How does a small helical protein hold on to a surface crowded with positive charge? The target here is a type II toxin-antitoxin system RelE/ParE family toxin from Methanomicrobiaceae, and the site mixes lysines and arginines with hydrophobic side chains on its strands and loops. A binder has to accommodate the charges while covering the greasy patches between them.

Target sequence: MTYSLLATKRFRKELSLLDDATKKRVKEALAGLIEDPFTSRPNVDIKQLKNMTPKKYRLRVGDYRIFFYIGNNEIKLLKIADRKTAYKR

Starting binder, an 89-residue miniprotein: QNEEIRELFLRIIKKLKILLGEALEERGGKSEEIEQQIDKLEILQFQVEEQEDHFSEEFVNYTEQNLQAAFLTLVKFIGKDKAEKAMAQ

Every structure and binding outcome below comes from computation, not experiment.

The binder meets the target mainly through helix 2, with help from helices 1 and 3. Each step alters the best design so far, initially this one, and is compared with it.

How does predicted binding shift with I18F in helix 1 and D39W in helix 2?

Result: It shifts downward. Binder D39 had formed a salt bridge with target R83 and packed against L49, R58 and F67. In the variant the binder sits differently, with W39 against target M52, K56, Y69 and L78 and hydrogen bonding to the P54 backbone. F18 loses the contact I18 had with target Y87. The bulkier pair may not fit the original arrangement.

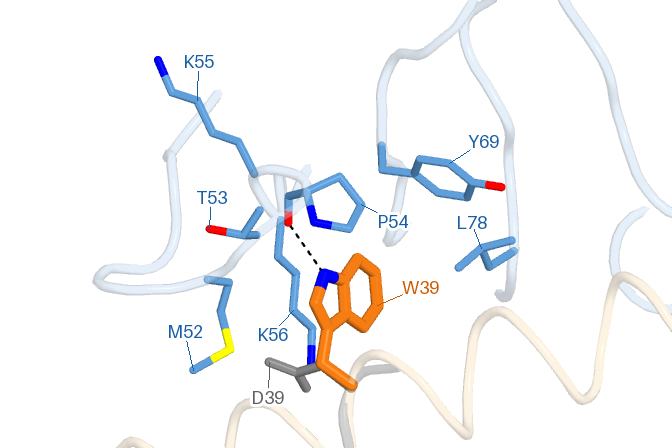
D39W near target M52, P54, K56, Y69 and L78, with the old binder laid onto the new pose; the old side chain is gray, the new one orange and target residues blue. The close-ups each come from a single predicted structure, whose polar contacts are dashed; only those that persist from model to model count as bonds in the text.

Do G21Y in helix 1 and K40W in helix 2 help or hurt?

Result: They are predicted to hurt. Where glycine only grazed target Y87, Y21 packs against Y87 and R83 and hydrogen bonds to the R83 backbone. W40 keeps the lysine's contacts with target K50 and M52 and adds L49. But binder I43, Q47 and Y62 lose contacts with target K56, T53 and M52, respectively, so local gains may come at the expense of the wider fit.

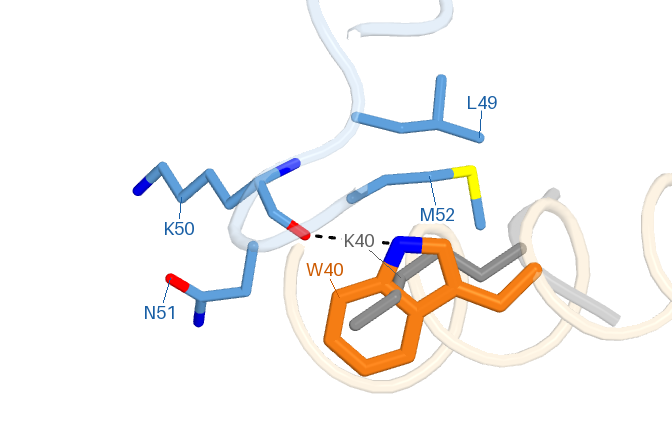
K40W beside target L49, K50, N51 and M52.

Does E49S, in helix 2, leave affinity intact?

Result: Yes, predicted affinity is intact. Serine gives up the glutamate's salt bridge to target R10 and makes no lasting contact, so that bridge appears dispensable. The change is not kept.

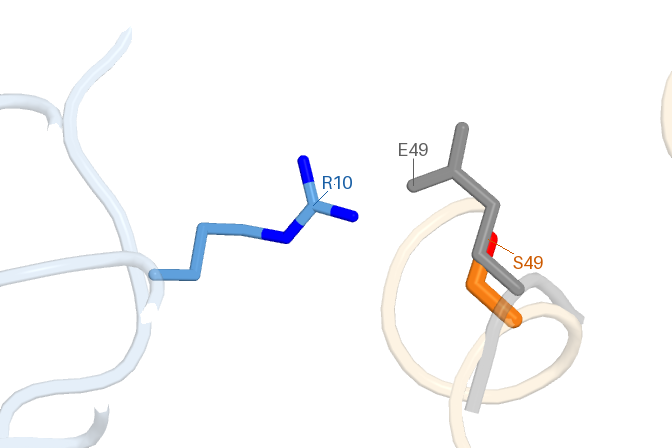
E49S near target R10.

If we introduce D39N in helix 2 and Y62F in helix 3, should we expect improvement?

Result: No, expect a large decline. The variant cannot be placed reliably on the target. Asparagine removes the charge that paired with target R83, and phenylalanine removes the hydroxyl from a tyrosine that hydrogen bonded to the target's T53 backbone. Either loss could be responsible.

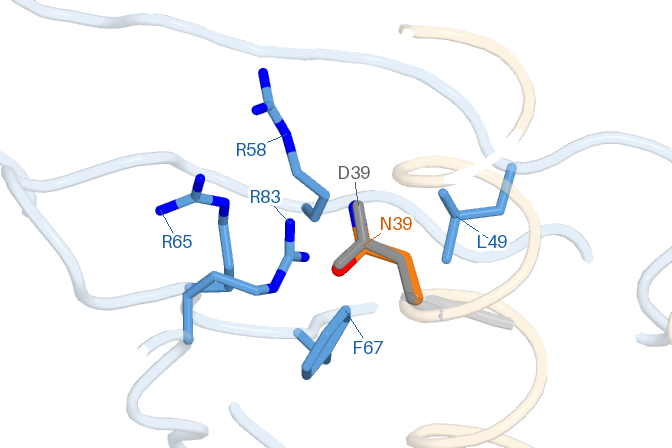
D39N, laid onto the earlier design's pose, near target L49, R58, R65, F67 and R83.

What does E50D in helix 2 do to binding?

Result: It erodes predicted binding. Binder E50 only brushes target R10, and aspartate, one carbon shorter, makes no sustained contact. So faint a contact hardly explains the decline, though reach toward the arginine may matter.

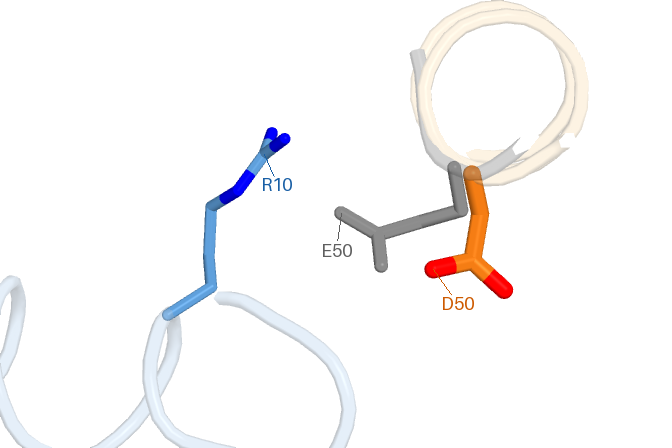
E50D near target R10.

How does binding shift, if at all, with Q68K in helix 3?

Result: Predicted binding barely moves. Neither glutamine nor lysine holds a contact with the target here, which probably explains why the added charge is tolerated. The starting design stays.

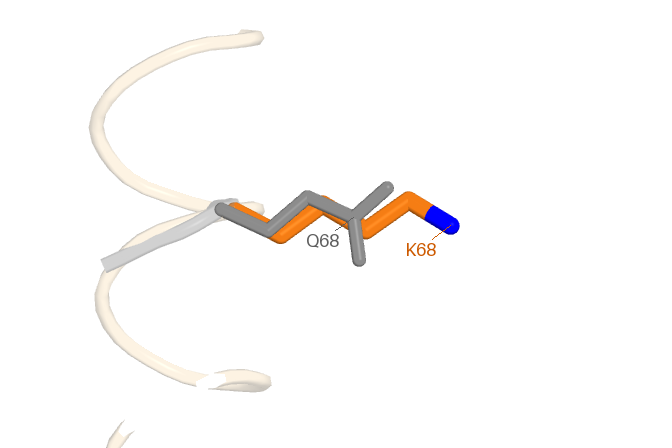
Q68K, with no target residue close enough to be drawn.

Do Q36E and F46M, both in helix 2, help or hurt?

Result: They help, the prediction says. E36 still packs against target K50 and adds a hydrogen bond to its backbone, while binder K40 now packs against K50 too. M46 touches the same target residues as the phenylalanine: R10, L78 and K79. Binder Q47 and Y62 lose their hydrogen bonds to the T53 backbone, and Y62 leaves M52.

An acid suits this positive surface, and flexible methionine may settle better than a rigid ring, but the credit cannot be divided. Both changes carry forward in the new best design so far.

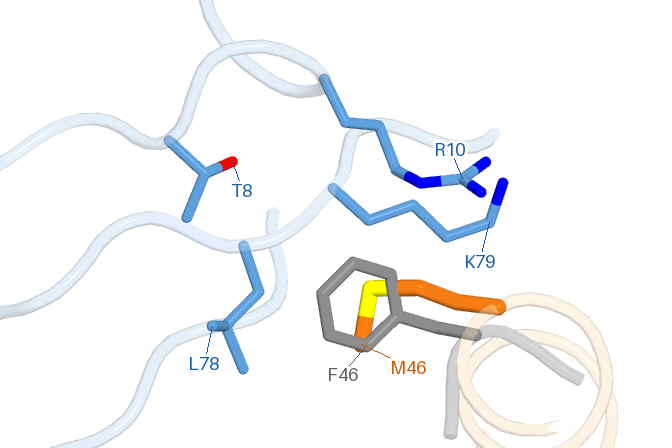
F46M among target T8, R10, L78 and K79.

Does Q47Y, in helix 2, preserve affinity?

Result: Yes, computed affinity is about the same. Tyrosine hydrogen bonds to target K56, which glutamine scarcely reached, while binder K40 stops packing against K50. The new bond brings no net gain, and Q47 stays.

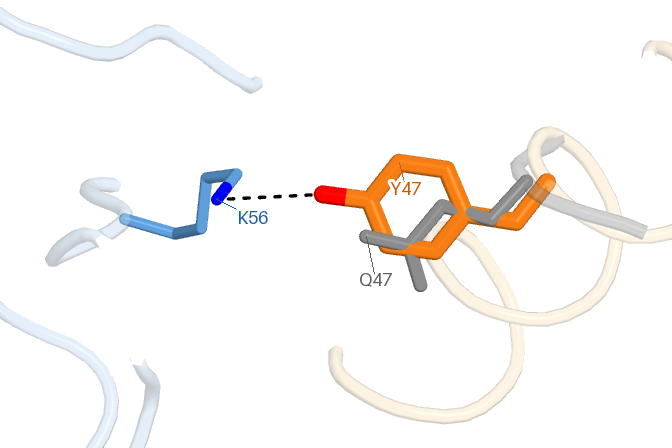
Q47Y beside target K56.

Should we expect E36K and E42Q, both in helix 2, to improve the binder?

Result: No, expect a decline. K36 loses hold of target K50. Q42 still packs against F67, K79 and A81 and adds A86, but cannot form the glutamate's salt bridge to K79. Binder D39 also loses its bridge to R83, and new contacts from K17 and the G29 backbone do not compensate. Making the helix more positive plausibly weakens its attraction to this site.

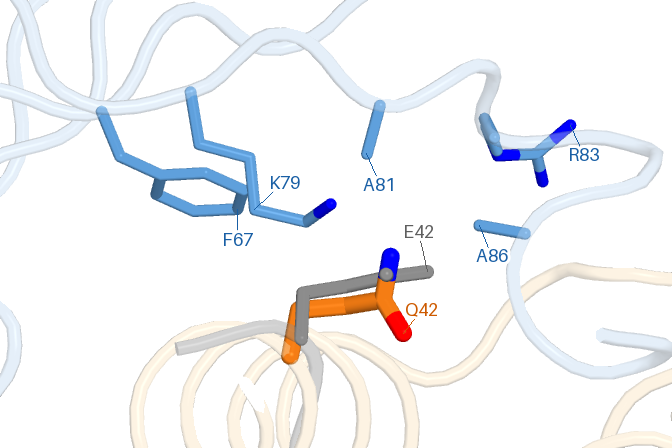
E42Q near target F67, K79, A81, R83 and A86.

What does I38L, in helix 2, do to binding?

Result: It leaves predicted binding as is. Leucine packs against target R83 as isoleucine did, and binder I18 picks up a contact with R89. Either hydrophobic shape seems to serve beside the arginine, and I38 remains.

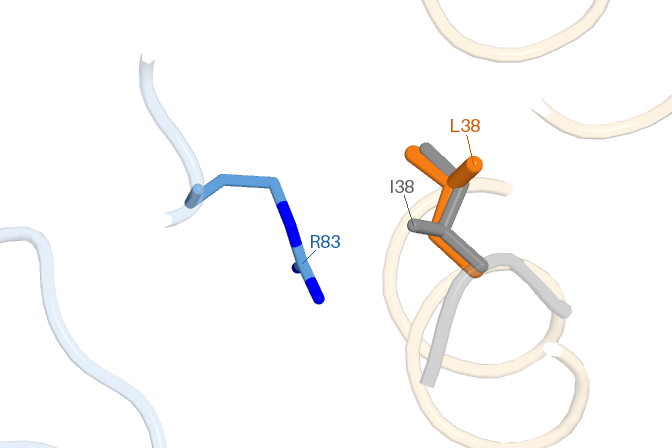
I38L against target R83.

Does binding shift with E32Q and K40Q in helix 2?

Result: No meaningful shift is predicted. Position 32 hardly touches target K47 either way. Q40 keeps the hydrogen bond to the K50 backbone but loses the lysine's packing against L49, K50 and M52. Binder E36 trades its earlier K50 contacts for a salt bridge to that residue, and D39 leaves L49. These losses and gains may cancel, and neither change is kept.

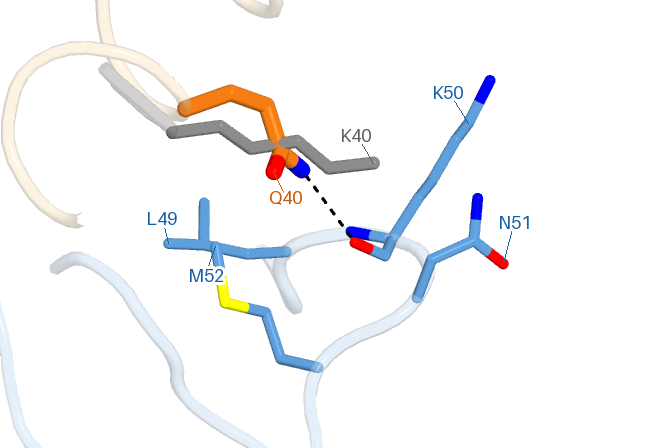
K40Q beside target L49, K50, N51 and M52.

Do D39E and E50A, both in helix 2, help or hurt?

Result: In the prediction, they hurt. The longer E39 keeps its packing but forms salt bridges with target R58 and R65 instead of R83. Binder E50 bridges to R10 in the best design so far, and alanine cannot. Packing against target K50 and A81 also slips, despite new contacts from binder K17 and G29. Moving the acid at 39, removing the one at 50, or both could explain the decline.

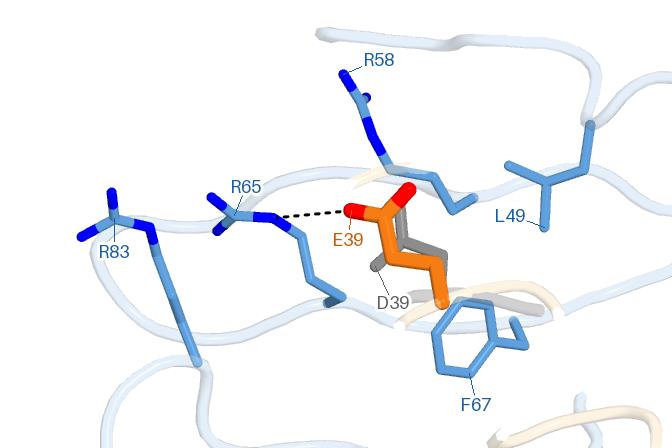
D39E among target L49, R58, R65, F67 and R83.

Does affinity survive E42K and M46Q in helix 2?

Result: No, predicted affinity drops sharply, and no trustworthy bound structure emerges. Lysine puts a positive charge where E42 paired with target K79, and glutamine puts a polar amide where M46 packed against L78. Repulsion and lost hydrophobic packing are both likely contributors.

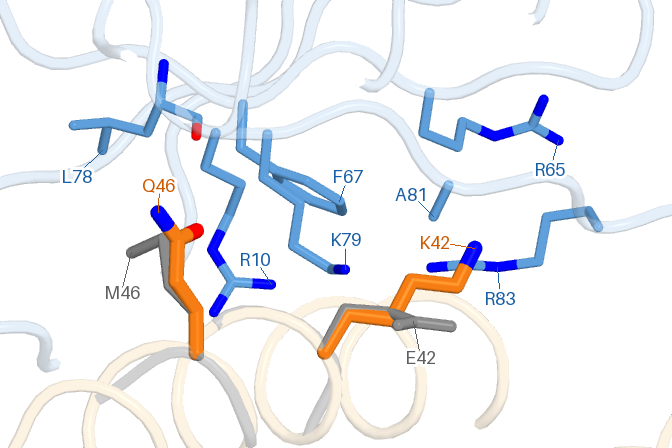
E42K and M46Q, laid onto the earlier design's pose, near target R10, F67, L78, K79 and A81.

If we introduce E36D in helix 2, should we expect improvement?

Result: No, expect no meaningful change. The shorter acid leaves target K50 and forms a salt bridge with K47, while binder Q47 regains its bond to the T53 backbone and I18 touches R89. With several lysines nearby, either acid can apparently find a partner. E36 stays.

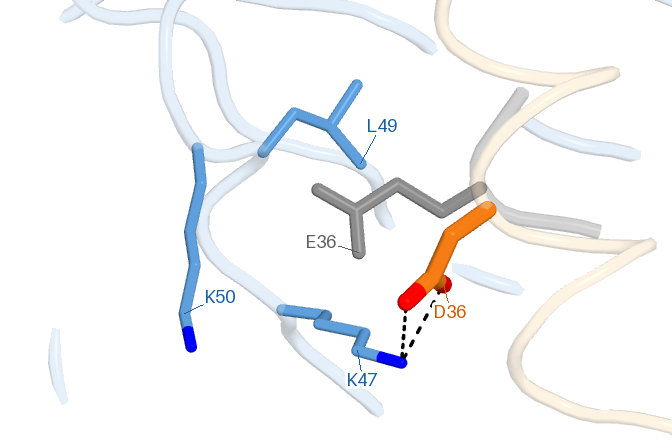
E36D near target K47, L49 and K50.

Briefly, how does I43V in helix 2 affect binding?

Result: It boosts predicted binding. Valine, one carbon smaller, touches the same target M52, K56 and F67. The differences lie elsewhere: binder Q47 and Y62 recover their hydrogen bonds to the T53 backbone and Y62 packs against M52 again, though E36 and K40 stop packing against K50. The smaller side chain may let the helices settle better against this loop. V43 carries forward into the new best design so far.

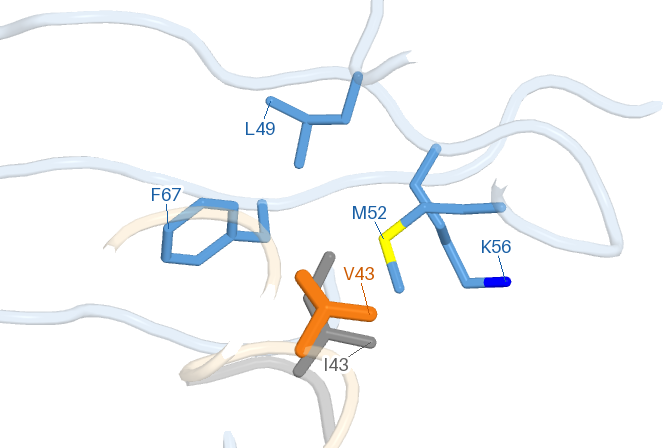
I43V among target L49, M52, K56 and F67.

Which way does binding shift with I38K and M46V in helix 2?

Result: It is predicted to shift downward. K38 hardly meets target R83, where isoleucine packed, and binder D39 loses its salt bridge to that arginine. V46 still touches R10 and K79 but no longer L78, and binder K40 leaves L49. Lysine may be repelled by R83, and valine may be too short to fill the methionine's place.

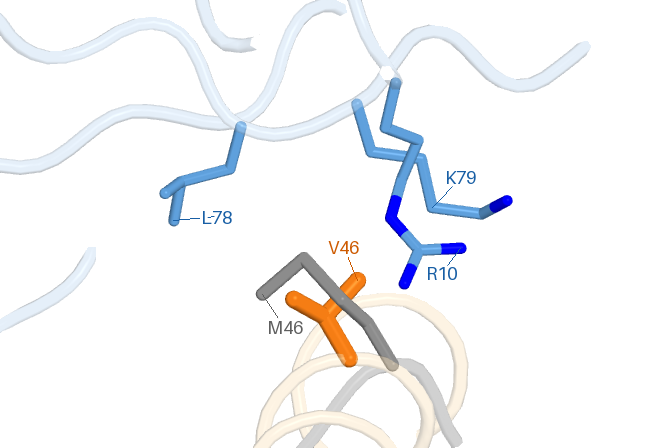
M46V near target R10, L78 and K79.

Do E32K and D39Y, both in helix 2, help or hurt?

Result: They are predicted to hurt badly, leaving no dependable model of the complex. In the best design so far, E32 pairs with target K47 and D39 with R83. Reversing one charge and replacing the other with a bulky ring presumably undoes both pairings.

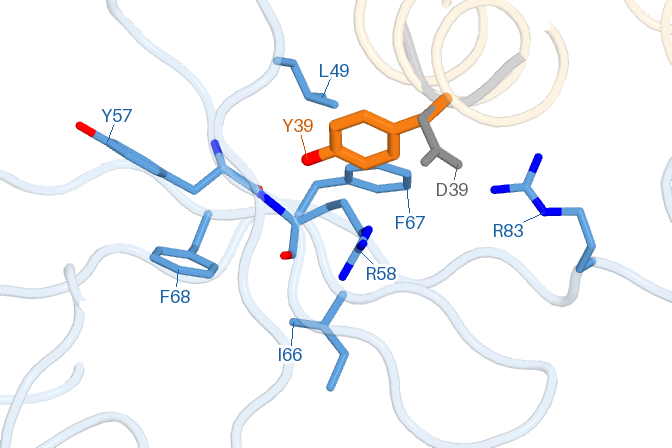
D39Y, laid onto the earlier design's pose, near target L49, R58, F67 and R83.

The best design overall carries Q36E, F46M and I43V. It is predicted to bind far better than the starting design, and its interface is modelled with confidence.

Final sequence: QNEEIRELFLRIIKKLKILLGEALEERGGKSEEIEEQIDKLEVLQMQVEEQEDHFSEEFVNYTEQNLQAAFLTLVKFIGKDKAEKAMAQ

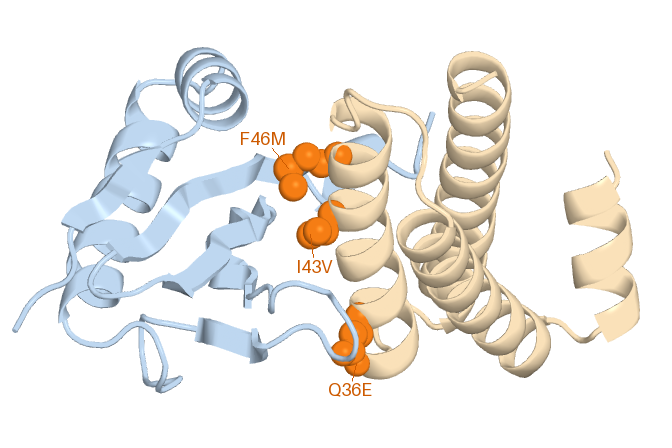
The final complex, with the target pale blue, the binder pale orange and side chains that differ from the start as orange spheres.

So what does this target want? The predictions favor a helix with acids around a compact hydrophobic center. Binder D39 pairs with target R83 and E42 with K79, and every variant replacing either fares worse, although each includes a second change. E32 and E35 add salt bridges to target K47 and R65. Beside target R10, the predictions prefer glutamate at 50 but accept serine at 49. Position 36 takes either acid.

At the center, they favor valine over isoleucine at 43, against target M52, K56 and F67, and a long hydrophobic side chain such as methionine at 46, reaching L78. Isoleucine or leucine suits 38. Along the target's loop, binder E36 and K40 hydrogen bond to the K50 backbone, and Q47 and Y62 to that of T53.

The patterns to avoid, all drawn from paired changes, are new lysines facing the target's positive charges, large rings at 39 or 40, and a short or polar side chain at 46. Extra contacts do not guarantee better predicted binding, so check what each change does to the rest of the interface.